The target was hypoxic response protein 1 from Planctomycetia: MKKNESVTKIMSANPVSIGQNEPVSAARKLLDEKGIHHLPITDGDQLVGILTSNDFLRVSFGEFGNQDARSLDAILDHTYKLADLMNADPVSIGSHDTVRDAATILANHNFHSVPVVDGARLVGIVTSSDLIQYLLDQY

The starting antibody Fv, with heavy (HC) and light (LC) chains each numbered sequentially: VH: QVQLQQSGPGLVKPSQTLSLTCAISGDSISTDFVFWNWIRQSPSRGLEWLGRILSFETWTNDYALSVKSRITINPDTSKNQFSLQLNSVTPEDTAVYYCARLVITPNKRINIWGQGTLVTVSS VL: DIQMTQSPSSLSASVGDRVTITCRASQTINDFLAWYQQKPGKAPKLLIYAASRLQSGVPSRFSGSGSGTDFTLTISSLQPEDFATYYCQQYYSSRTFGQGTKVEIK

Predicted structure:
Amino acid sequence: MKKNESVTKIMSANPVSIGQNEPVSAARKLLDEKGIHHLPITDGDQLVGILTSNDFLRVSFGEFGNQDARSLDAILDHTYKLADLMNADPVSIGSHDTVRDAATILANHNFHSVPVVDGARLVGIVTSSDLIQYLLDQY
Amino acid sequence: QVQLQQSGPGLVKPSQTLSLTCAISGDSISTDFVFWNWIRQSPSRGLEWLGRILSFETWTNDYALSVKSRITINPDTSKNQFSLQLNSVTPEDTAVYYCARLVITPNKRINIWGQGTLVTVSS
Amino acid sequence: DIQMTQSPSSLSASVGDRVTITCRASQTINDFLAWYQQKPGKAPKLLIYAASRLQSGVPSRFSGSGSGTDFTLTISSLQPEDFATYYCQQYYSSRTFGQGTKVEIK
């Protein structure tokens, strides 16, 4: 097992992301339609936040519960910007960090993925599935 | 500044319909994404949320299960008002009734109540 | 429906006292909880929303804490104008209120 292997060997380059000025409903649709749990939010190519399916679950119940999906999307777009819902200080790893660094973050947090950055520039994402596949490839 | 002024009869006989009106000043009833609520308060049941309406494309409603079969909340856009109708009332419907406006923003809840109207259901 | 249980039903306190009121939900409501103050003959007034966020214009002696099922309203130093009835309200699913806590002068 290569303990110092670069995270870039296992990451998904050019991850699905969304610009910070896009509608909240566009982010919800990406999370649902792409089957992803974490959505990087960008300003240009810079990582500025991360948004999860749980963030939408939280707002879908409270004040706006019992709305159909179309009405909920309209309410969310009227009420919020992505910056209002996102984690603006997400845990990330550097493009020069290791597979072990990514595994450590995912093991110590209740995350399904971690963004990979070069400085502040989003360059990839590593999922728990990526780590499991890497482990399987070592057998 | 938004204000809510309630009106309606204070005495209703059993089996009749309770009808109240809430007039809005400083805002339009037709403003999208504003929740227009009715709440009541009695010594025996405390505070009870009855229901609300919301404008987006059309009017939608959400009613408390306990009154859903008997309640109607309607907008009146020409008079800038909304109403409560509660059918088939009994003495257990005796309460102070409030209308309320709720607006949600990322940073606050704007929650404005009418003055309250005591409605007694009695023979 | 989600049941909201307040404790105590009433309490007696003196000006300057620290007052604590609790509210328990029958299921998790995350942080979708509001606290209201009501004086006789008046509509309830919103004090706190999202369990801990102070509404604009509400004195800082009021604070809220908790998440999930157990919530607390605290008045750090009771003032004469704080003698009132206090209600919690969940807005996670539908809207339900606690039965109220009356704070009386000792």

All structures and effects described here were computed, not measured, and may differ from real binding.

## Mutant 1

Tryptophan was put in place of HC Ile104 and leucine in place of HC Pro106, both in CDR-H3. The isoleucine had rested against target Glu63 and Phe64, the proline against target Thr79, Tyr80 and Asp84. The predicted verdict was a far worse binder. No reliable complex emerged, and neither replacement could be singled out.

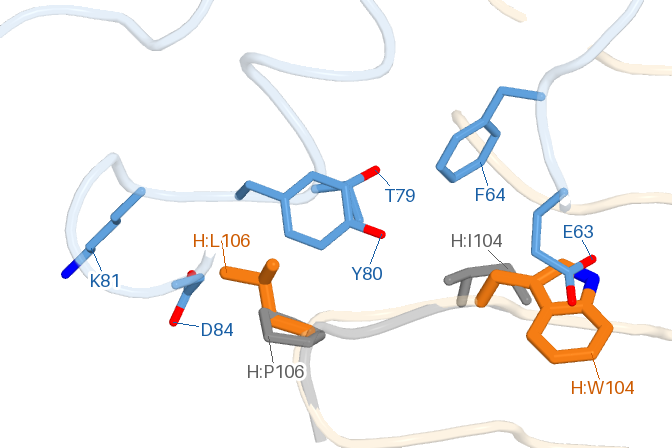
HC Trp104 and Leu106 near target Glu63, Phe64 and Tyr80, with old side chains gray, new ones orange and target residues blue. The close-ups each come from a single predicted structure, whose polar contacts are dashed; the text counts only contacts that most of the models share.

## Mutant 2

Phenylalanine replaced HC Ile104, beside target Glu63 and Phe64, and tyrosine replaced HC Arg109, a CDR-H3 salt-bridge partner of Glu63. This mutant was predicted to associate far less readily than the running best, still the starting design. Its placement was uncertain; two new rings may together have crowded the loop.

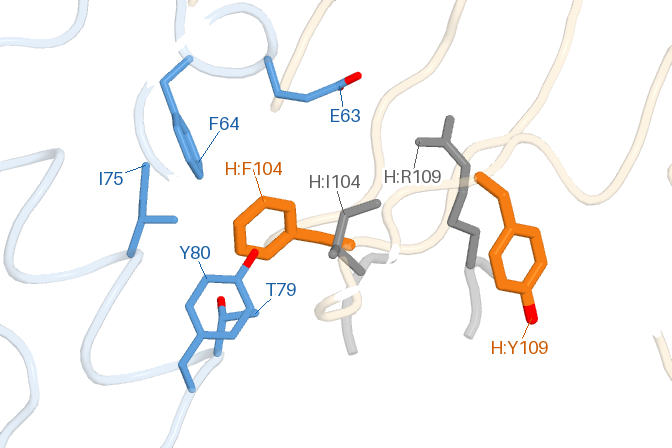
HC Phe104 and Tyr109 near target Glu63, Phe64 and Tyr80.

## Mutant 3

Isoleucine went in place of LC Phe32, which lay in CDR-L1 against target Arg58 and Gly62. As a result, predicted affinity was gained, and this became the running best. Ile32 met target Leu57 and Arg58, while LC Asp31 gained a salt bridge to Arg58. The smaller, branched side chain probably let the loop settle against this helix.

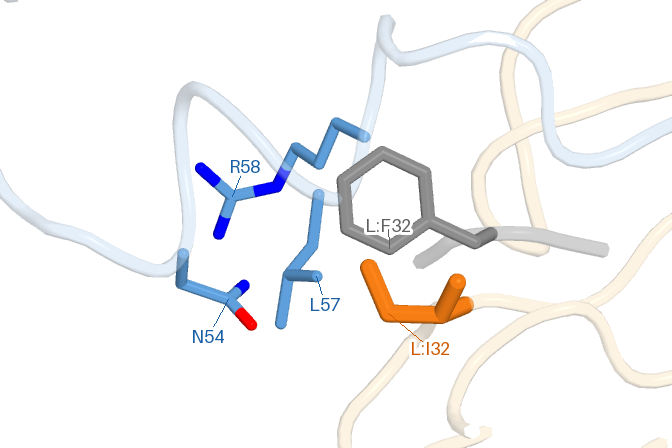
LC Ile32 with target Asn54, Leu57 and Arg58.

## Mutant 4

Phenylalanine replaced HC Pro106, now touching target Tyr80 and Asp84. This replacement yielded a much looser binder in the model and was discarded. No dependable arrangement was found, suggesting that CDR-H3 needed proline's compactness or its constraint on the backbone.

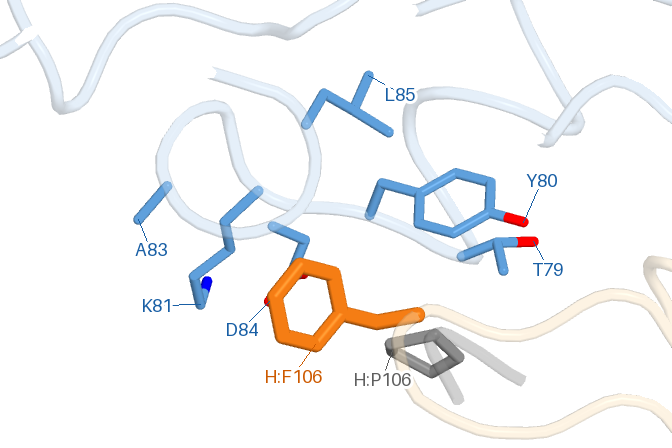
HC Phe106 near target Thr79, Tyr80 and Asp84.

## Mutant 5

Prolines replaced HC Phe33 in CDR-H1, which covered target Ala74, Ile75 and His78, and HC Phe56 in CDR-H2, which touched target Ser71 and Ala74. The prediction was a far worse binder, and the pair was dropped. The complex was poorly defined. Proline offers little surface to lay along a helix and may also have distorted the binder's loops.

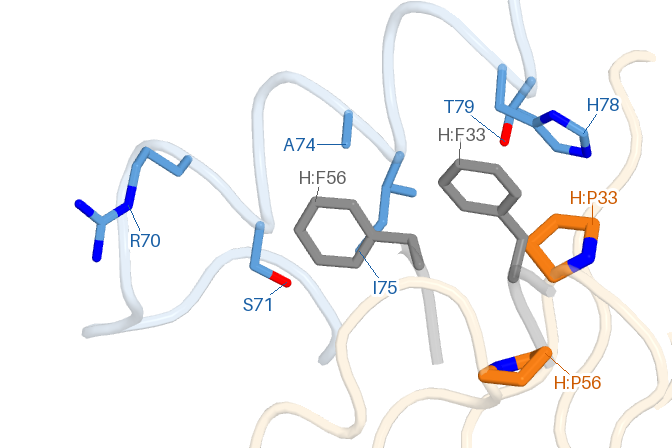
HC Pro33 and Pro56 near target Ser71, Ala74, Ile75 and His78.

## Mutant 6

Tyrosine went in place of LC Asp31, the partner of target Arg58, and phenylalanine in place of LC Arg95, which lay in CDR-L3 against target Glu63. The mutant was expected to associate far less readily than the running best. It had no trustworthy docked position, plausibly because two charges complementary to the target had vanished together.

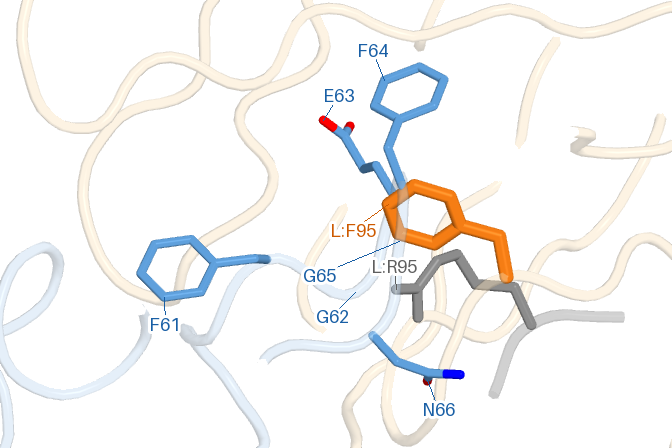
LC Phe95 near target Phe61, Gly62 and Glu63.

## Mutant 7

Tyrosine alone replaced LC Arg95, the neighbor of target Glu63. Predicted affinity was lost as a result, and arginine stayed. The binder shifted, with Tyr95 touching and hydrogen bonding to Glu63, and HC Arg52 engaging that residue's backbone. A neutral hydroxyl apparently could not substitute for a positive charge beside the carboxylate.

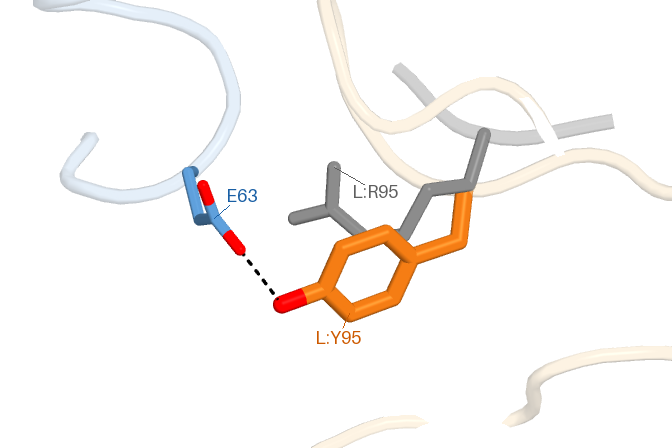
LC Tyr95 with target Glu63.

## Mutant 8

Methionine replaced LC Ile32, which met target Leu57 and Arg58, and serine replaced LC Arg95, beside target Glu63. Together they yielded a much looser predicted binder and were set aside. Neither new residue held a lasting contact, and the bridge from LC Asp31 to Arg58 disappeared. Methionine may have been too flexible, serine too short, or both.

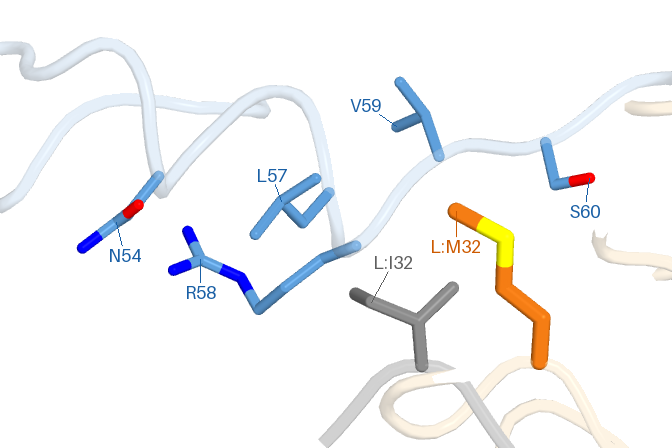
LC Met32 near target Asn54, Leu57 and Arg58.

## Mutant 9

Tryptophan went in place of HC Thr105, which grazed target Thr79 from CDR-H3. Asparagine went in place of LC Tyr91, which hydrogen bonded from CDR-L3 to the backbone of target Arg58. The computed result was a far worse binder, and neither was kept. No convincing complex formed; added bulk or the loss of tyrosine's reach could have been responsible.

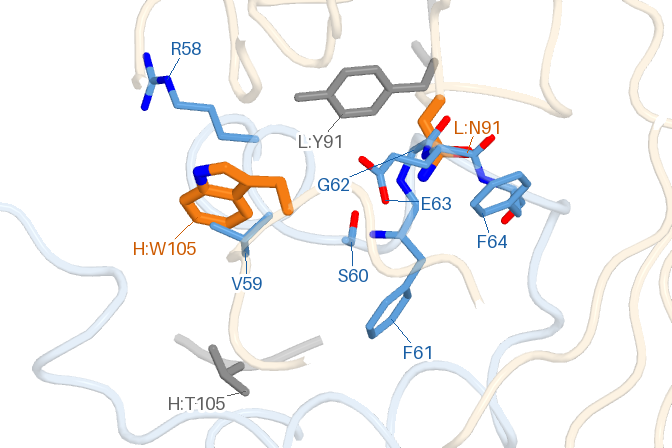
HC Trp105 and LC Asn91 near target Arg58, Phe61 and Glu63.

## Mutant 10

Isoleucine replaced HC Pro106, next to target Tyr80 and Asp84, and valine replaced LC Asp31, paired with target Arg58. Modelled association was far weaker than for the running best. The binding geometry was unresolved, as with every departure from Pro106, and valine could not have maintained the salt bridge.

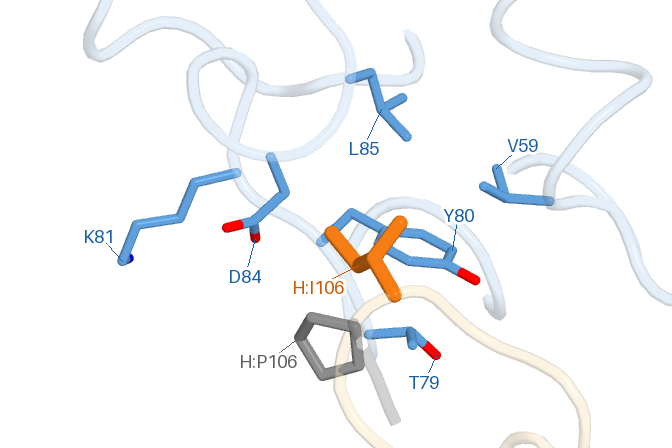
HC Ile106 near target Thr79, Tyr80 and Asp84.

## Mutant 11

Serine alone replaced LC Asp31, the counter-charge to target Arg58. In consequence, predicted affinity fell, and aspartate was retained. The binder sat differently, with Ser31 only brushing target Asp84. Since even a small polar substitute fell short, the negative charge probably helped to position the light chain.

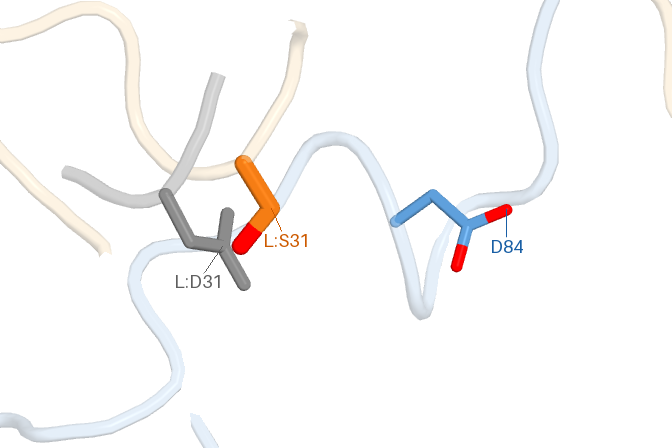
LC Ser31 with target Asp84.

## Mutant 12

Phenylalanine went in place of HC Trp59 in CDR-H2, and leucine in place of HC Asn111 in CDR-H3. Neither original had consistently touched the target. The pair yielded a tighter predicted binder, the new running best. The new residues made no stable contact either, but HC Arg52 gained a salt bridge to target Glu63, HC Arg109 met target Phe61, and LC Tyr91 leaned on target Arg58. The benefit was presumably indirect, through the seating of the loops.

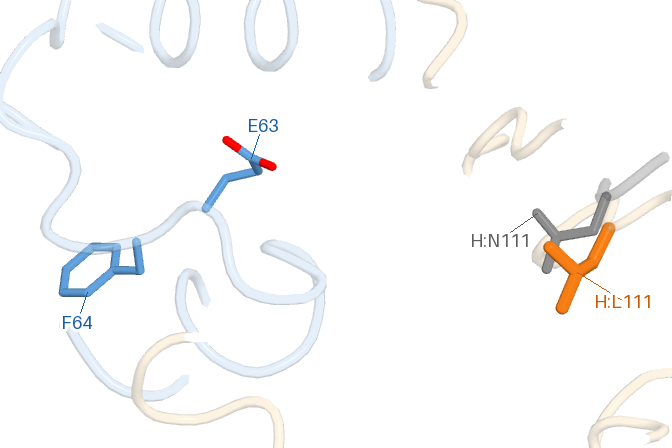
HC Leu111 with target Glu63 and Phe64.

## Mutant 13

Tyrosine replaced HC Phe56, now touching target Ala74, and serine replaced HC Arg109, against target Phe61. The prediction was a better binder, and both were carried forward. Tyr56 spanned target Ser71 and Ala74, Ser109 kept the Phe61 contact, and HC Arg52 settled against target Glu63. A hydroxyl-bearing ring may have suited the partly polar helix, or the smaller residue may have relieved crowding.

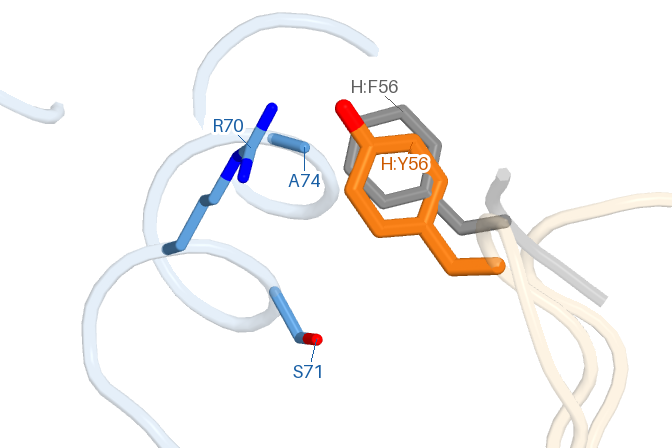
HC Tyr56 with target Arg70, Ser71 and Ala74.

## Mutant 14

Tyrosine replaced HC Ile104, which contacted target Phe61 and Glu63, and glycine replaced HC Lys108, a CDR-H3 residue without a persistent contact. The mutant was predicted to associate more readily than the running best and succeeded it. Tyr104 lay against target Ser60, Phe61 and Glu63 and hydrogen bonded to the Ser60 backbone, while Gly108 skimmed target Phe61 and Tyr80. HC Phe35 gained target Ile75, and HC Pro106 left target Thr79 and Tyr80. Unlike the earlier rings at 104, tyrosine offered a hydroxyl and had small neighbors at 108 and 109; either difference could have mattered.

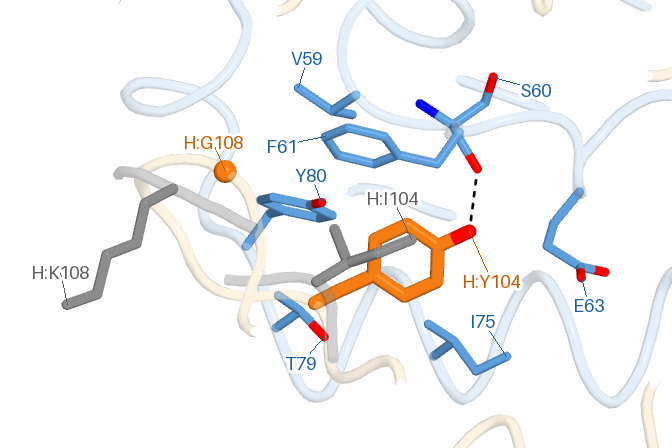
HC Tyr104 and Gly108 with target Ser60, Phe61, Glu63 and Tyr80.

## Mutant 15

Threonine went in place of HC Ile110, in CDR-H3 without a regular target contact, and glycine in place of LC Ser94, which grazed target Gly62 from CDR-L3. Predicted affinity was neither appreciably gained nor lost, and the running best stood. Neither new residue engaged the target, so both positions seemed peripheral.

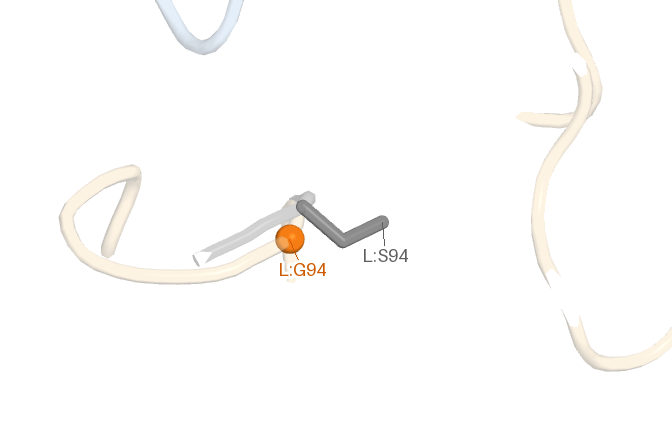
LC Gly94, with no target residue close enough to draw.

## Mutant 16

Tyrosine replaced HC Ser55, a CDR-H2 residue with no sustained target contact, and glycine again replaced LC Ser94, near target Gly62. These yielded a predicted binder roughly equivalent to the running best and were not adopted. Neither formed a lasting contact, and HC Tyr56 lost target Ser71, apparently at little cost.

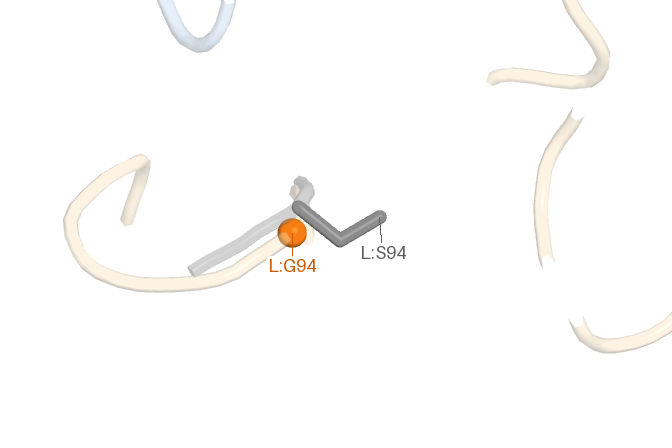
LC Gly94, with no target residue within drawing range.

## What the predictions favored

The best design overall was mutant 14, with a confidently modelled interface and far better predicted binding than the start. It carried LC Ile32 and HC Tyr56, Phe59, Tyr104, Gly108, Ser109 and Leu111.

Its sequence was: VH: QVQLQQSGPGLVKPSQTLSLTCAISGDSISTDFVFWNWIRQSPSRGLEWLGRILSYETFTNDYALSVKSRITINPDTSKNQFSLQLNSVTPEDTAVYYCARLVYTPNGSILIWGQGTLVTVSS VL: DIQMTQSPSSLSASVGDRVTITCRASQTINDILAWYQQKPGKAPKLLIYAASRLQSGVPSRFSGSGSGTDFTLTISSLQPEDFATYYCQQYYSSRTFGQGTKVEIK

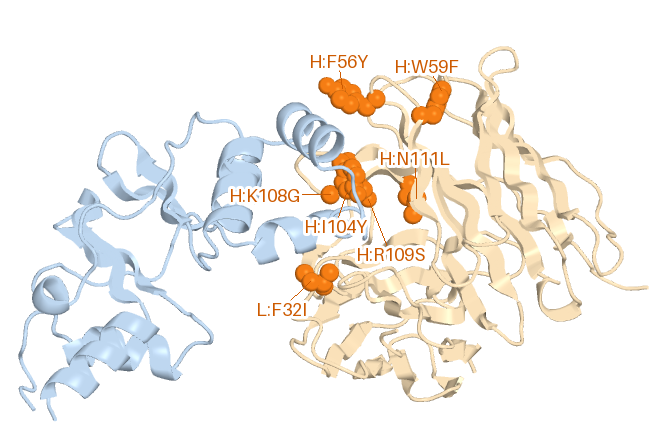
The whole final complex, with the target pale blue, the binder pale orange and side chains differing from the start as orange spheres.

The predictions favored complementary charges at two points: LC Asp31 opposite target Arg58, and LC Arg95 with HC Arg52 opposite target Glu63. Branched, nonpolar LC Ile32 suited target Leu57 and Arg58. Target Phe61 was surrounded by binder side chains, including LC Tyr49, LC Tyr91 and HC Tyr104, the last two also hydrogen bonding to the nearby target backbone. The target helix from Arg70 to His78 accepted rings at HC 33, 35 and 56, with HC Glu57 bridging to Arg70.

Small residues at HC 108 and 109, and the pair HC Phe59 and Leu111, accompanied predicted gains, though none was tested alone. The predictions disfavored neutralizing LC Asp31 or Arg95, exchanging HC Pro106 for a larger hydrophobic residue, and putting prolines in place of both rings at HC 33 and 56.